Interviewer: The target is a TF-B3 domain-containing protein from Solanum, possibly just one domain of it.

Target sequence: MQKPWQIKKNLTHDEIVVGMLIIPFFEMFKYILRYWTLDVSKSLDNGCRVCVDMWDITEENIPKKYEVGSVWFRKLFNENFSLWSIELFKGRRLGVGDKIGIYWDPRSTTLVFKLLSQVDS

Starting binder: DFASFSAESQVRTFFRLGGGERIPPEYFVNALVELFDLDFSDEQRATLISFLEAKDYDAFFDYVLENQ

In silico complex, binder last:
């Protein structure tokens, strides 16, 4: 069964240059933050990095778990949130216009990522 | 602990990270009702708005959590 991606987006120039994914509050809350404890949410609100585990299932027969501590969220200005993973951006060679999908598994407290399409240039 | 499925934690997080002290109370109450799919009457929404206008956040949270 295909799992509908809760957060889908095409990557922008700024996201690629900086190496981060920007997620607006409504999507971040609806799919992710609502399942976090108030204490973890307060850390995020205070500007702390919040580390999460992440699986990359772009190649479903070769799932990749990213190194512990290498993936984190951080609050940006104006109720936006950033997801950071240098190994993801470099390892998947993410580029402007690429489409990605993310969902949160609240039981395992884990992100799941898939590169949905890449722009051929 | 990382995970919570508590309605209280969700409402408080939505308020804290969603600008509950900053944005106009009517907009915030409407966003809350829509996101949590709450069945609040116009009178109940007006009550919540009045709590936010008065900055009585304890009353706001108590009301939301009791009447959902």
């Amino acid at each position: 069964m295909q799992k509908p991606w809760q957060i889908k987006k095409n990557l922008t120039h700024d996201e690629i240059v900086v190496g981060m994914l920007i997620i607006p509050f409504f999507e971040m809350f609806k799919y992710i933050l609502r399942y976090w404890t108030l204490d973890v949410s307060k850390s995020l609100d205070n500007g702390c990095r919040v580390c999460v585990d992440m699986w990359d299932i772009t190649e479903e027969n070769i799932p990749k778990k990213y190194e512990v501590g290498s993936v984190w969220f951080r609050k940006l200005f104006n109720e936006n949130f950033s997801l950071w993973s240098i190994e993801l951006f470099k390892g998947r060679r993410l580029g402007v216009g690429d489409k990605i999908g993310i969902y949160w598994d609240p039981r395992s407290t884990t992100l799941v990522f898939k590169l949905l399409s890449q722009v051929d240039s | 602990d990382f995970a919570s499925f508590s309605a209280e934690s969700q409402v408080r997080t939505f308020f804290r990270l969603g600008g509950g002290e900053r944005i106009p109370p009517e907009y915030f109450v409407n966003a809350l009702v829509e996101l949590f799919d709450l069945d609040f009457s116009d009178e109940q929404r007006a009550t919540l708005i009045s709590f936010l206008e008065a900055k009585d956040y304890d009353a706001f949270f108590d009301y939301v959590l009791e009447n959902q």

Designer: Every structure and outcome here is a computed estimate that only experiments could confirm.

Interviewer: What happens when the binder's Phe2 goes to Ile?

Designer: It ranks lower than the start. Phe2, in the opening loop, lies against the target's Trp36, Val40, Val50, Val52, Trp104 and Thr109, and its backbone hydrogen-bonds to that of Thr37. With Ile, the binder cannot be placed reliably. A ring may suit this greasy patch better here, and Phe2 stays.

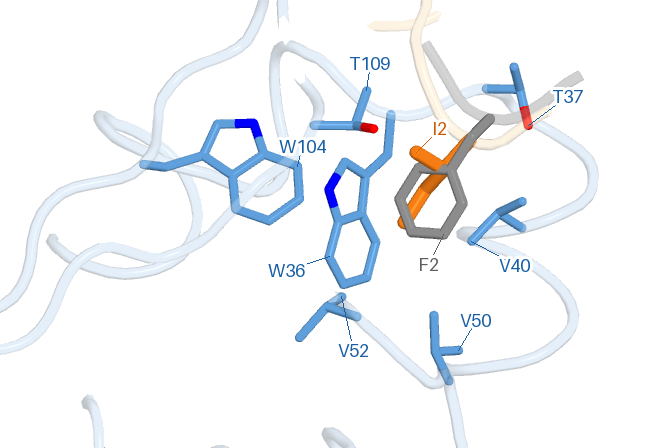
Phe2 to Ile near the target's Trp36, Val40 and Trp104, with the old side chain gray, the new one orange and target residues blue. Throughout, dashed lines are the polar contacts of just the one model drawn; the text goes by what most predictions agree on, which may be fewer bonds.

Interviewer: And Ala31 to Gly, in the binder's second helix?

Designer: That is inferior by the score. Ala31 only grazes the target's Phe26, and the Gly version's position is uncertain. Glycine can loosen a helix, but so faint a contact explains little.

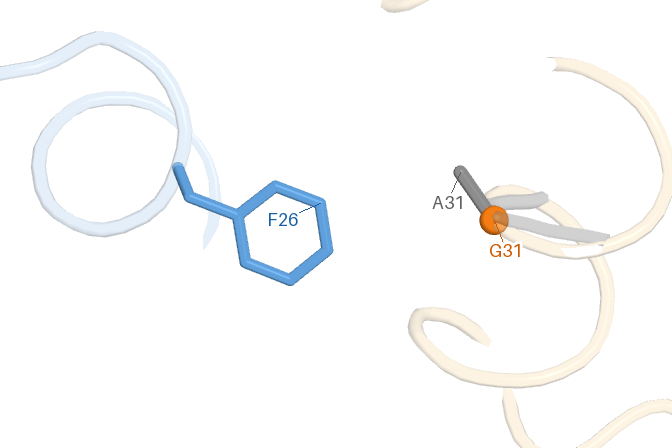
Ala31 to Gly, overlaid on the earlier pose, beside the target's Phe26.

Interviewer: How does Phe5 to Met fare?

Designer: It ranks lower. In the binder's opening loop, Phe5 rests against the target's Tyr35 and Pro106, whereas Met gives no dependable arrangement. Tyrosine and proline both pair well with aromatic rings, and a flexible chain is probably a poor substitute.

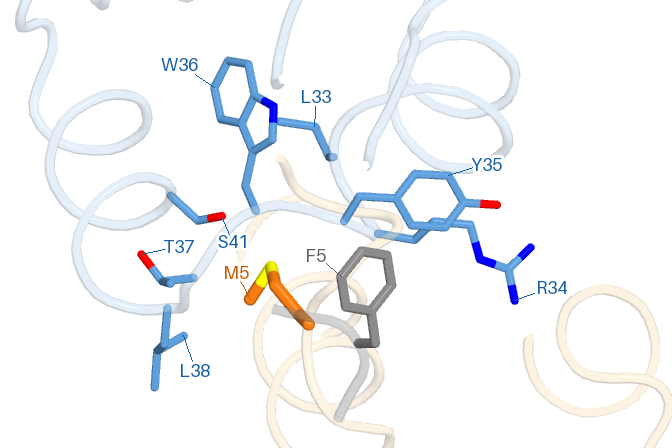
Phe5 to Met, overlaid on the earlier pose, near the target's Arg34, Tyr35 and Trp36.

Interviewer: What about Arg12 to Asp together with Phe14 to Tyr?

Designer: The pair is inferior by the score. On the binder's first helix, Arg12 leans on the target's Leu38, while Phe14 meets Phe25 and Phe29. The variant has no trustworthy placement. Asp lacks arginine's reach, and Tyr brings a hydroxyl to a nonpolar surface, so either could be responsible.

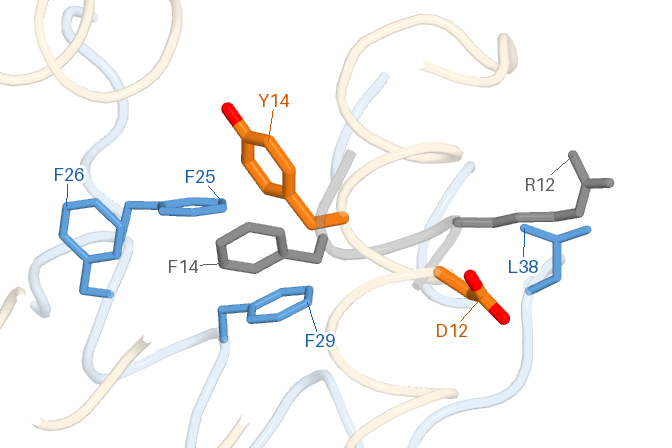
Arg12 to Asp and Phe14 to Tyr, with the target's Phe25, Phe29 and Leu38.

Interviewer: Suppose Ser9 goes to Glu and Phe36 to Leu.

Designer: This design ranks lower. Ser9, on the first helix, hydrogen-bonds to the target's backbone at Trp36 and Leu38, and the binder's Phe36, on the second, touches the target's Phe29. After the swaps, the docking is unclear. Glu may be too long for serine's place, but its effect can't be separated from Leu's.

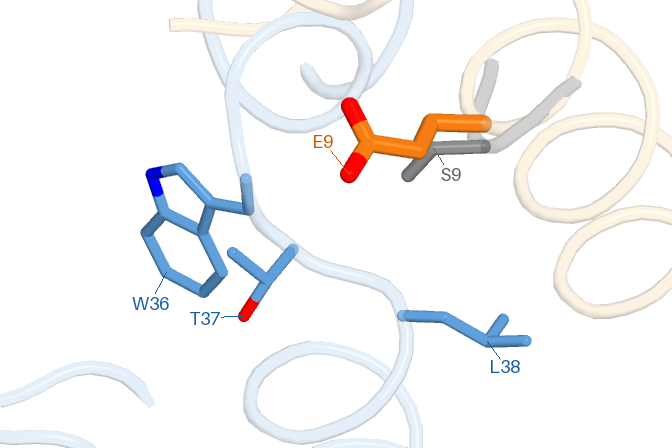
Ser9 to Glu, overlaid on the earlier pose, by the target's Trp36, Thr37 and Leu38.

Interviewer: What does Gly19 to Ala do?

Designer: It is inferior by the score. Gly19, in the loop after the binder's first helix, just brushes the target's Glu79, and the Ala version finds no clear position. The contacts don't say why, though the loop may need a bend that glycine makes more easily.

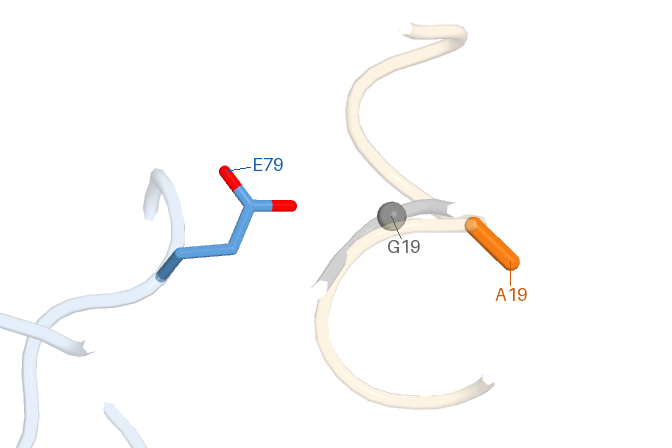
Gly19 to Ala, overlaid on the earlier pose, near the target's Glu79.

Interviewer: And Leu17 to Lys?

Designer: Lys ranks lower. From the first helix, Leu17 nestles among the target's Phe25, Leu33, Asp45 and Phe81, and no reliable complex emerges once it is replaced. Lys could in principle pair with Asp45, but burying a charge among the other, hydrophobic neighbors likely costs more. The starting binder remains the working design.

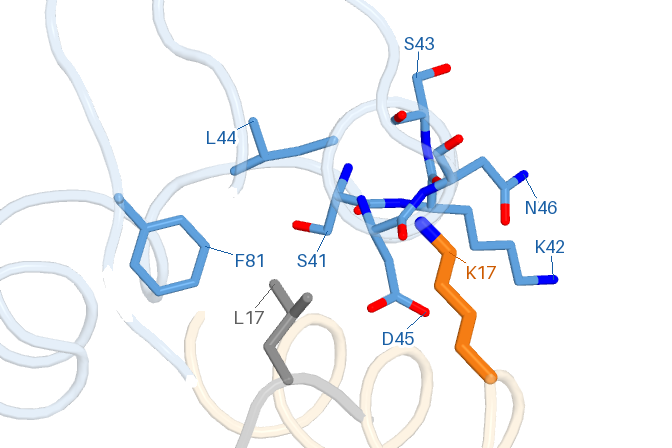
Leu17 to Lys, overlaid on the earlier pose, near the target's Ser41, Asp45 and Phe81.

Interviewer: How about Ile23 to Gln with Tyr27 to Gln?

Designer: This is superior by the score and becomes the working design. Ile23, in the loop between the helices, has no lasting contact with the target, but Gln23 hydrogen-bonds to the target's Glu79. Position 27, on the second helix, makes no consistent contact before or after. Elsewhere, the binder's Glu34 now rests on the target's Phe26. An amide is a natural partner for a carboxylate, so the new bond plausibly helps, though neither swap is tested alone.

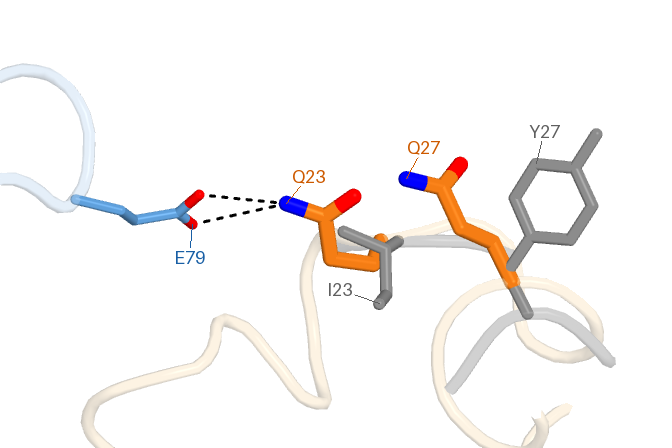
Ile23 to Gln and Tyr27 to Gln, with the target's Glu79.

Interviewer: With those glutamines in place, what does Phe2 to Ile give?

Designer: It ranks far lower than the working design. Phe2 still covers the target's patch around Trp36 and Trp104, while Ile again leaves the binder's placement unresolved. This version too seems to rely on the ring, so Phe2 is kept.

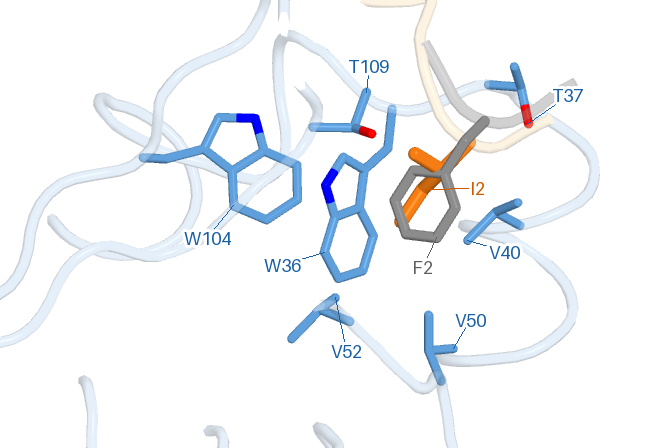
Phe2 to Ile among the target's Trp36, Val40, Val50 and Trp104.

Interviewer: What if Ser9 goes to Lys and Phe14 to Val?

Designer: That is inferior by a wide margin. The binder's Ser9 now only skims the target's Trp36, Thr37 and Leu38, and Phe14 lies against Phe25 and Phe29. The variant yields no credible arrangement. Lys might crowd the target's backbone, or Val might fall short of the two rings, and the pairing can't tell us which.

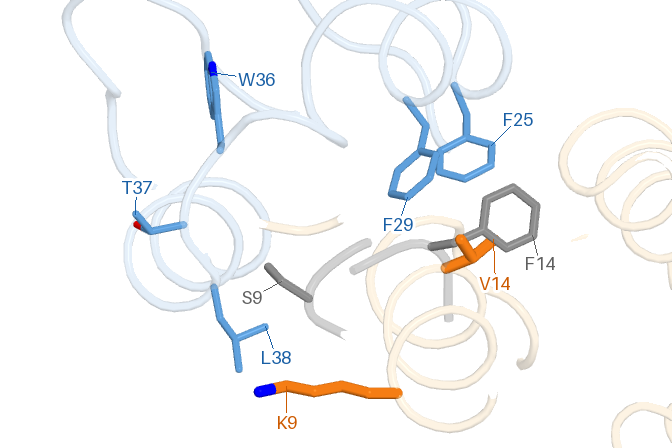
Ser9 to Lys and Phe14 to Val, with the target's Phe25, Phe29, Trp36 and Leu38.

Interviewer: And Leu35 to Val plus Phe36 to Met, on the second helix?

Designer: It ranks higher, and both swaps enter the working design. Val35 keeps leucine's contacts with the target's Phe26, Phe29 and Lys30, and adds a hydrogen bond from its backbone to the target's Arg34. Met36 only grazes Phe29 and Arg34, where the old ring sat against Phe29. Smaller or more pliable side chains may let the helix settle closer, but the credit belongs to the pair.

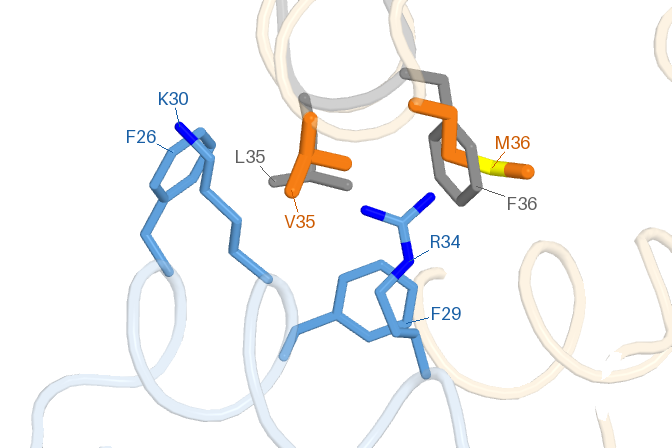
Leu35 to Val and Phe36 to Met, facing the target's Phe26, Phe29, Lys30 and Arg34.

Interviewer: How does Phe2 to Ile behave in this background?

Designer: It ranks about level, and the working design is unchanged. Ile2 holds on to the target's Trp36, Val40 and Thr109 and the backbone bond with Thr37, but loses Val50, Val52 and Trp104. The binder's Asp1 also gives up its hydrogen bond to Thr37. Perhaps the revised second helix supports the complex enough to tolerate a smaller residue here.

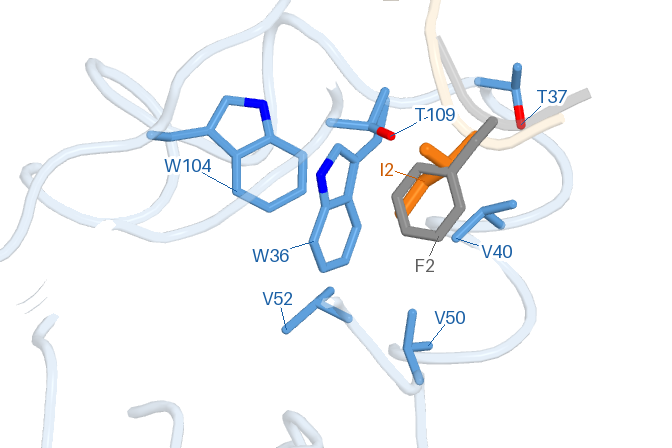
Phe2 to Ile, with the target's Trp36, Thr37, Val40 and Thr109.

Interviewer: What comes of Ala3 to Ser?

Designer: Ser is superior by the score and is carried forward. Ala3, in the opening loop, only lightly touches the target's Tyr35, Thr37, Pro106 and Thr109. Ser3 hydrogen-bonds to the backbone of Pro106. The hydroxyl adds little bulk and probably helps fasten the loop beside Phe2.

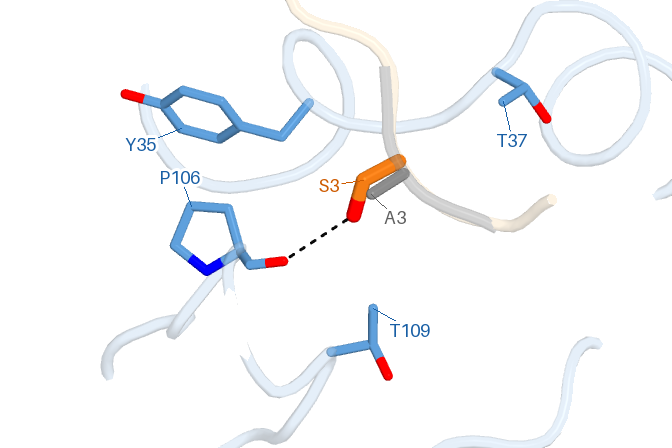
Ala3 to Ser near the target's Tyr35, Thr37, Pro106 and Thr109.

Interviewer: And Thr13 to Val with Arg16 to Glu?

Designer: The design ranks much lower. On the first helix, Thr13 meets the target's Phe29 and Ser41. Arg16 lies along the target's Lys42, despite their like charges, and forms a salt bridge with Asp45. The variant cannot be positioned with confidence. Glu might suit Lys42, but it would trade that bridge for repulsion from Asp45. Losing threonine's hydroxyl could also contribute.

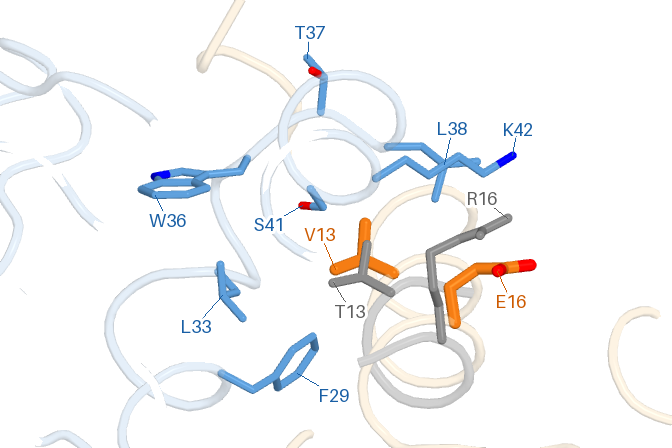
Thr13 to Val and Arg16 to Glu, by the target's Phe29, Ser41 and Lys42.

Interviewer: What about Asp1 to Phe and Phe2 to Lys?

Designer: It is far inferior by the score. Originally, the binder's Asp1 makes a backbone hydrogen bond to the target's Thr37, and Phe2 occupies the hydrophobic patch. Now Phe1 takes over that patch, including Trp36, Val40 and Trp104, while Lys2 hardly reaches Tyr35, Trp36 and Thr37. Both residues' bonds to Thr37 disappear. Filling the patch seems insufficient when the neighboring backbone pairing is lost.

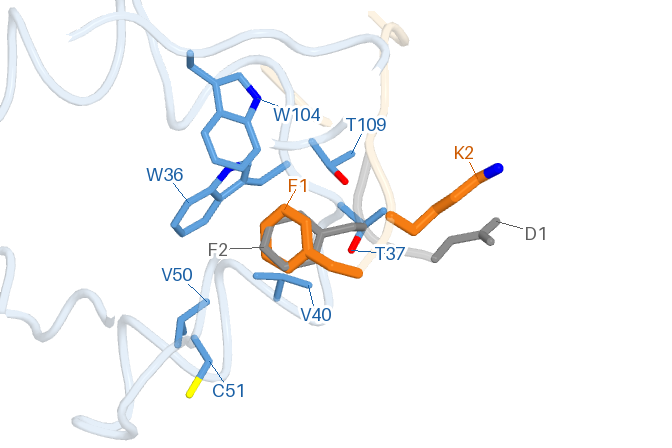
Asp1 to Phe and Phe2 to Lys, around the target's Trp36, Thr37, Val40 and Trp104.

Interviewer: How does Ala31 to Gly compare on the current working design?

Designer: The two rank about equally, so Ala stays. Either residue merely brushes the target's Phe26, although with Gly the binder's Ser9 gains contact with the target's Leu38. The earlier drop therefore seems to depend on the surrounding sequence.

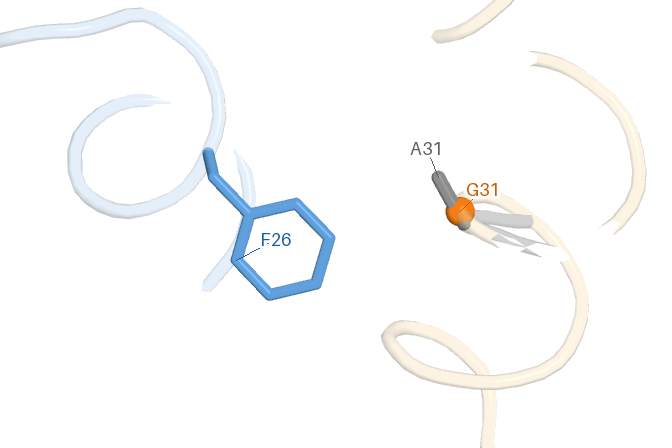
Ala31 to Gly next to the target's Phe26.

Interviewer: And the binder's Glu34 to Asp?

Designer: The ranking is essentially unchanged, and Glu is retained. From the second helix, Glu34 rests on the target's Phe26, which the shorter Asp scarcely reaches. That contact apparently contributes little.

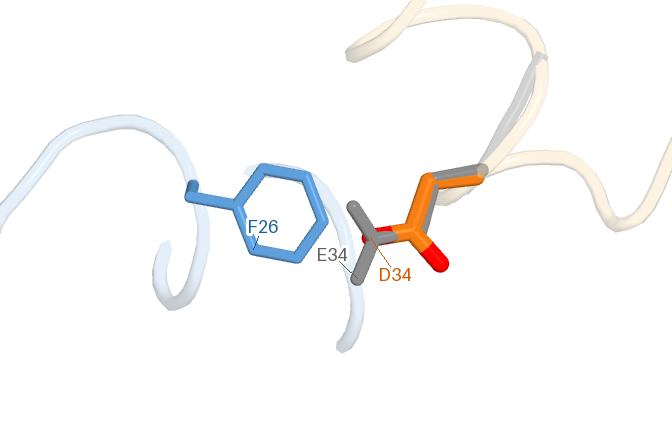
Glu34 to Asp beside the target's Phe26.

Interviewer: What happens with Asp1 to Ser and Phe2 to Ile together?

Designer: That ranks far lower. Ser1 only grazes the target's Thr37 and Val40, without the hydrogen bond Asp1 makes. Ile2 keeps its backbone bond to Thr37 and most of the patch, though not Val50, and the binder's Thr13 gains a hydrogen bond to the target's Ser41. These modest shifts don't fully explain the drop. Ile2 alone was neutral only before Ser3 came in, so Ser1 can't be singled out.

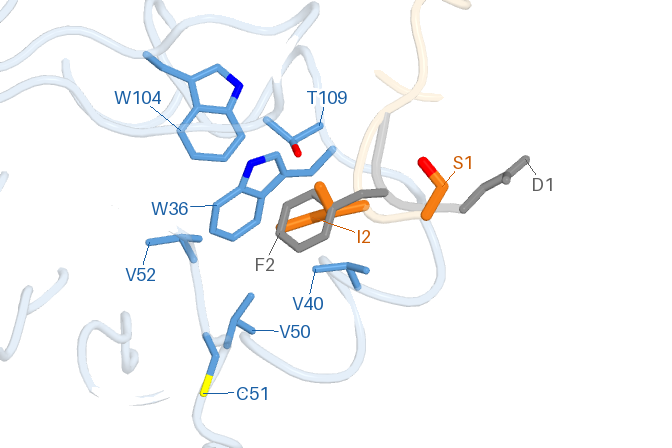
Asp1 to Ser and Phe2 to Ile, with the target's Trp36, Val40, Val50 and Trp104.

Interviewer: Which design comes out best overall?

Designer: The one carrying Ala3 to Ser, Ile23 to Gln, Tyr27 to Gln, Leu35 to Val and Phe36 to Met. It ranks far higher than the start, and its interface is predicted with confidence.

Final binder: DFSSFSAESQVRTFFRLGGGERQPPEQFVNALVEVMDLDFSDEQRATLISFLEAKDYDAFFDYVLENQ

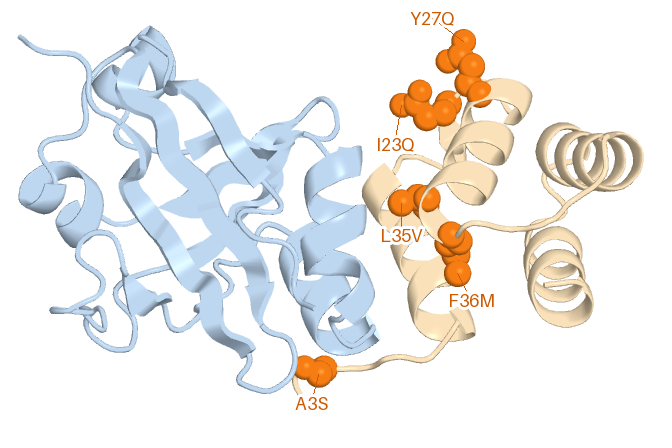
The whole final complex, with the target pale blue, the binder pale orange and side chains that differ from the start as orange spheres.

Interviewer: So what does this target want from a binder?

Designer: The predictions favor an opening loop that combines hydrophobic packing with backbone hydrogen bonds. Phe2 covers the target's patch around Trp36 and Trp104, and Phe5 meets Tyr35 and Pro106. The binder's Asp1 and Phe2 bond to Thr37, Ser3 to Pro106, and Ser4 to Tyr35.

Along the first helix, they favor Phe14 and Leu17 against the target's surface around Phe25, a small Ser9 near Trp36, and a positive Arg16 opposite Asp45, though of these only Leu17 is changed on its own. In the following loop, Gly19 is preferred, with Arg22 and Gln23 offering a salt bridge and a hydrogen bond to the target's Glu79. On the second helix, Val35 paired with Met36 suits the target's Phe26, Phe29 and Arg34, while binder positions 31 and 34 tolerate smaller residues in the final design.

The predictions argue against Lys at binder position 17, Met at 5 and moving the ring from position 2 to 1. Ile at position 2 is at best neutral. Long charged residues at 9 and an acid at 16 also look risky, although that evidence comes only from paired swaps.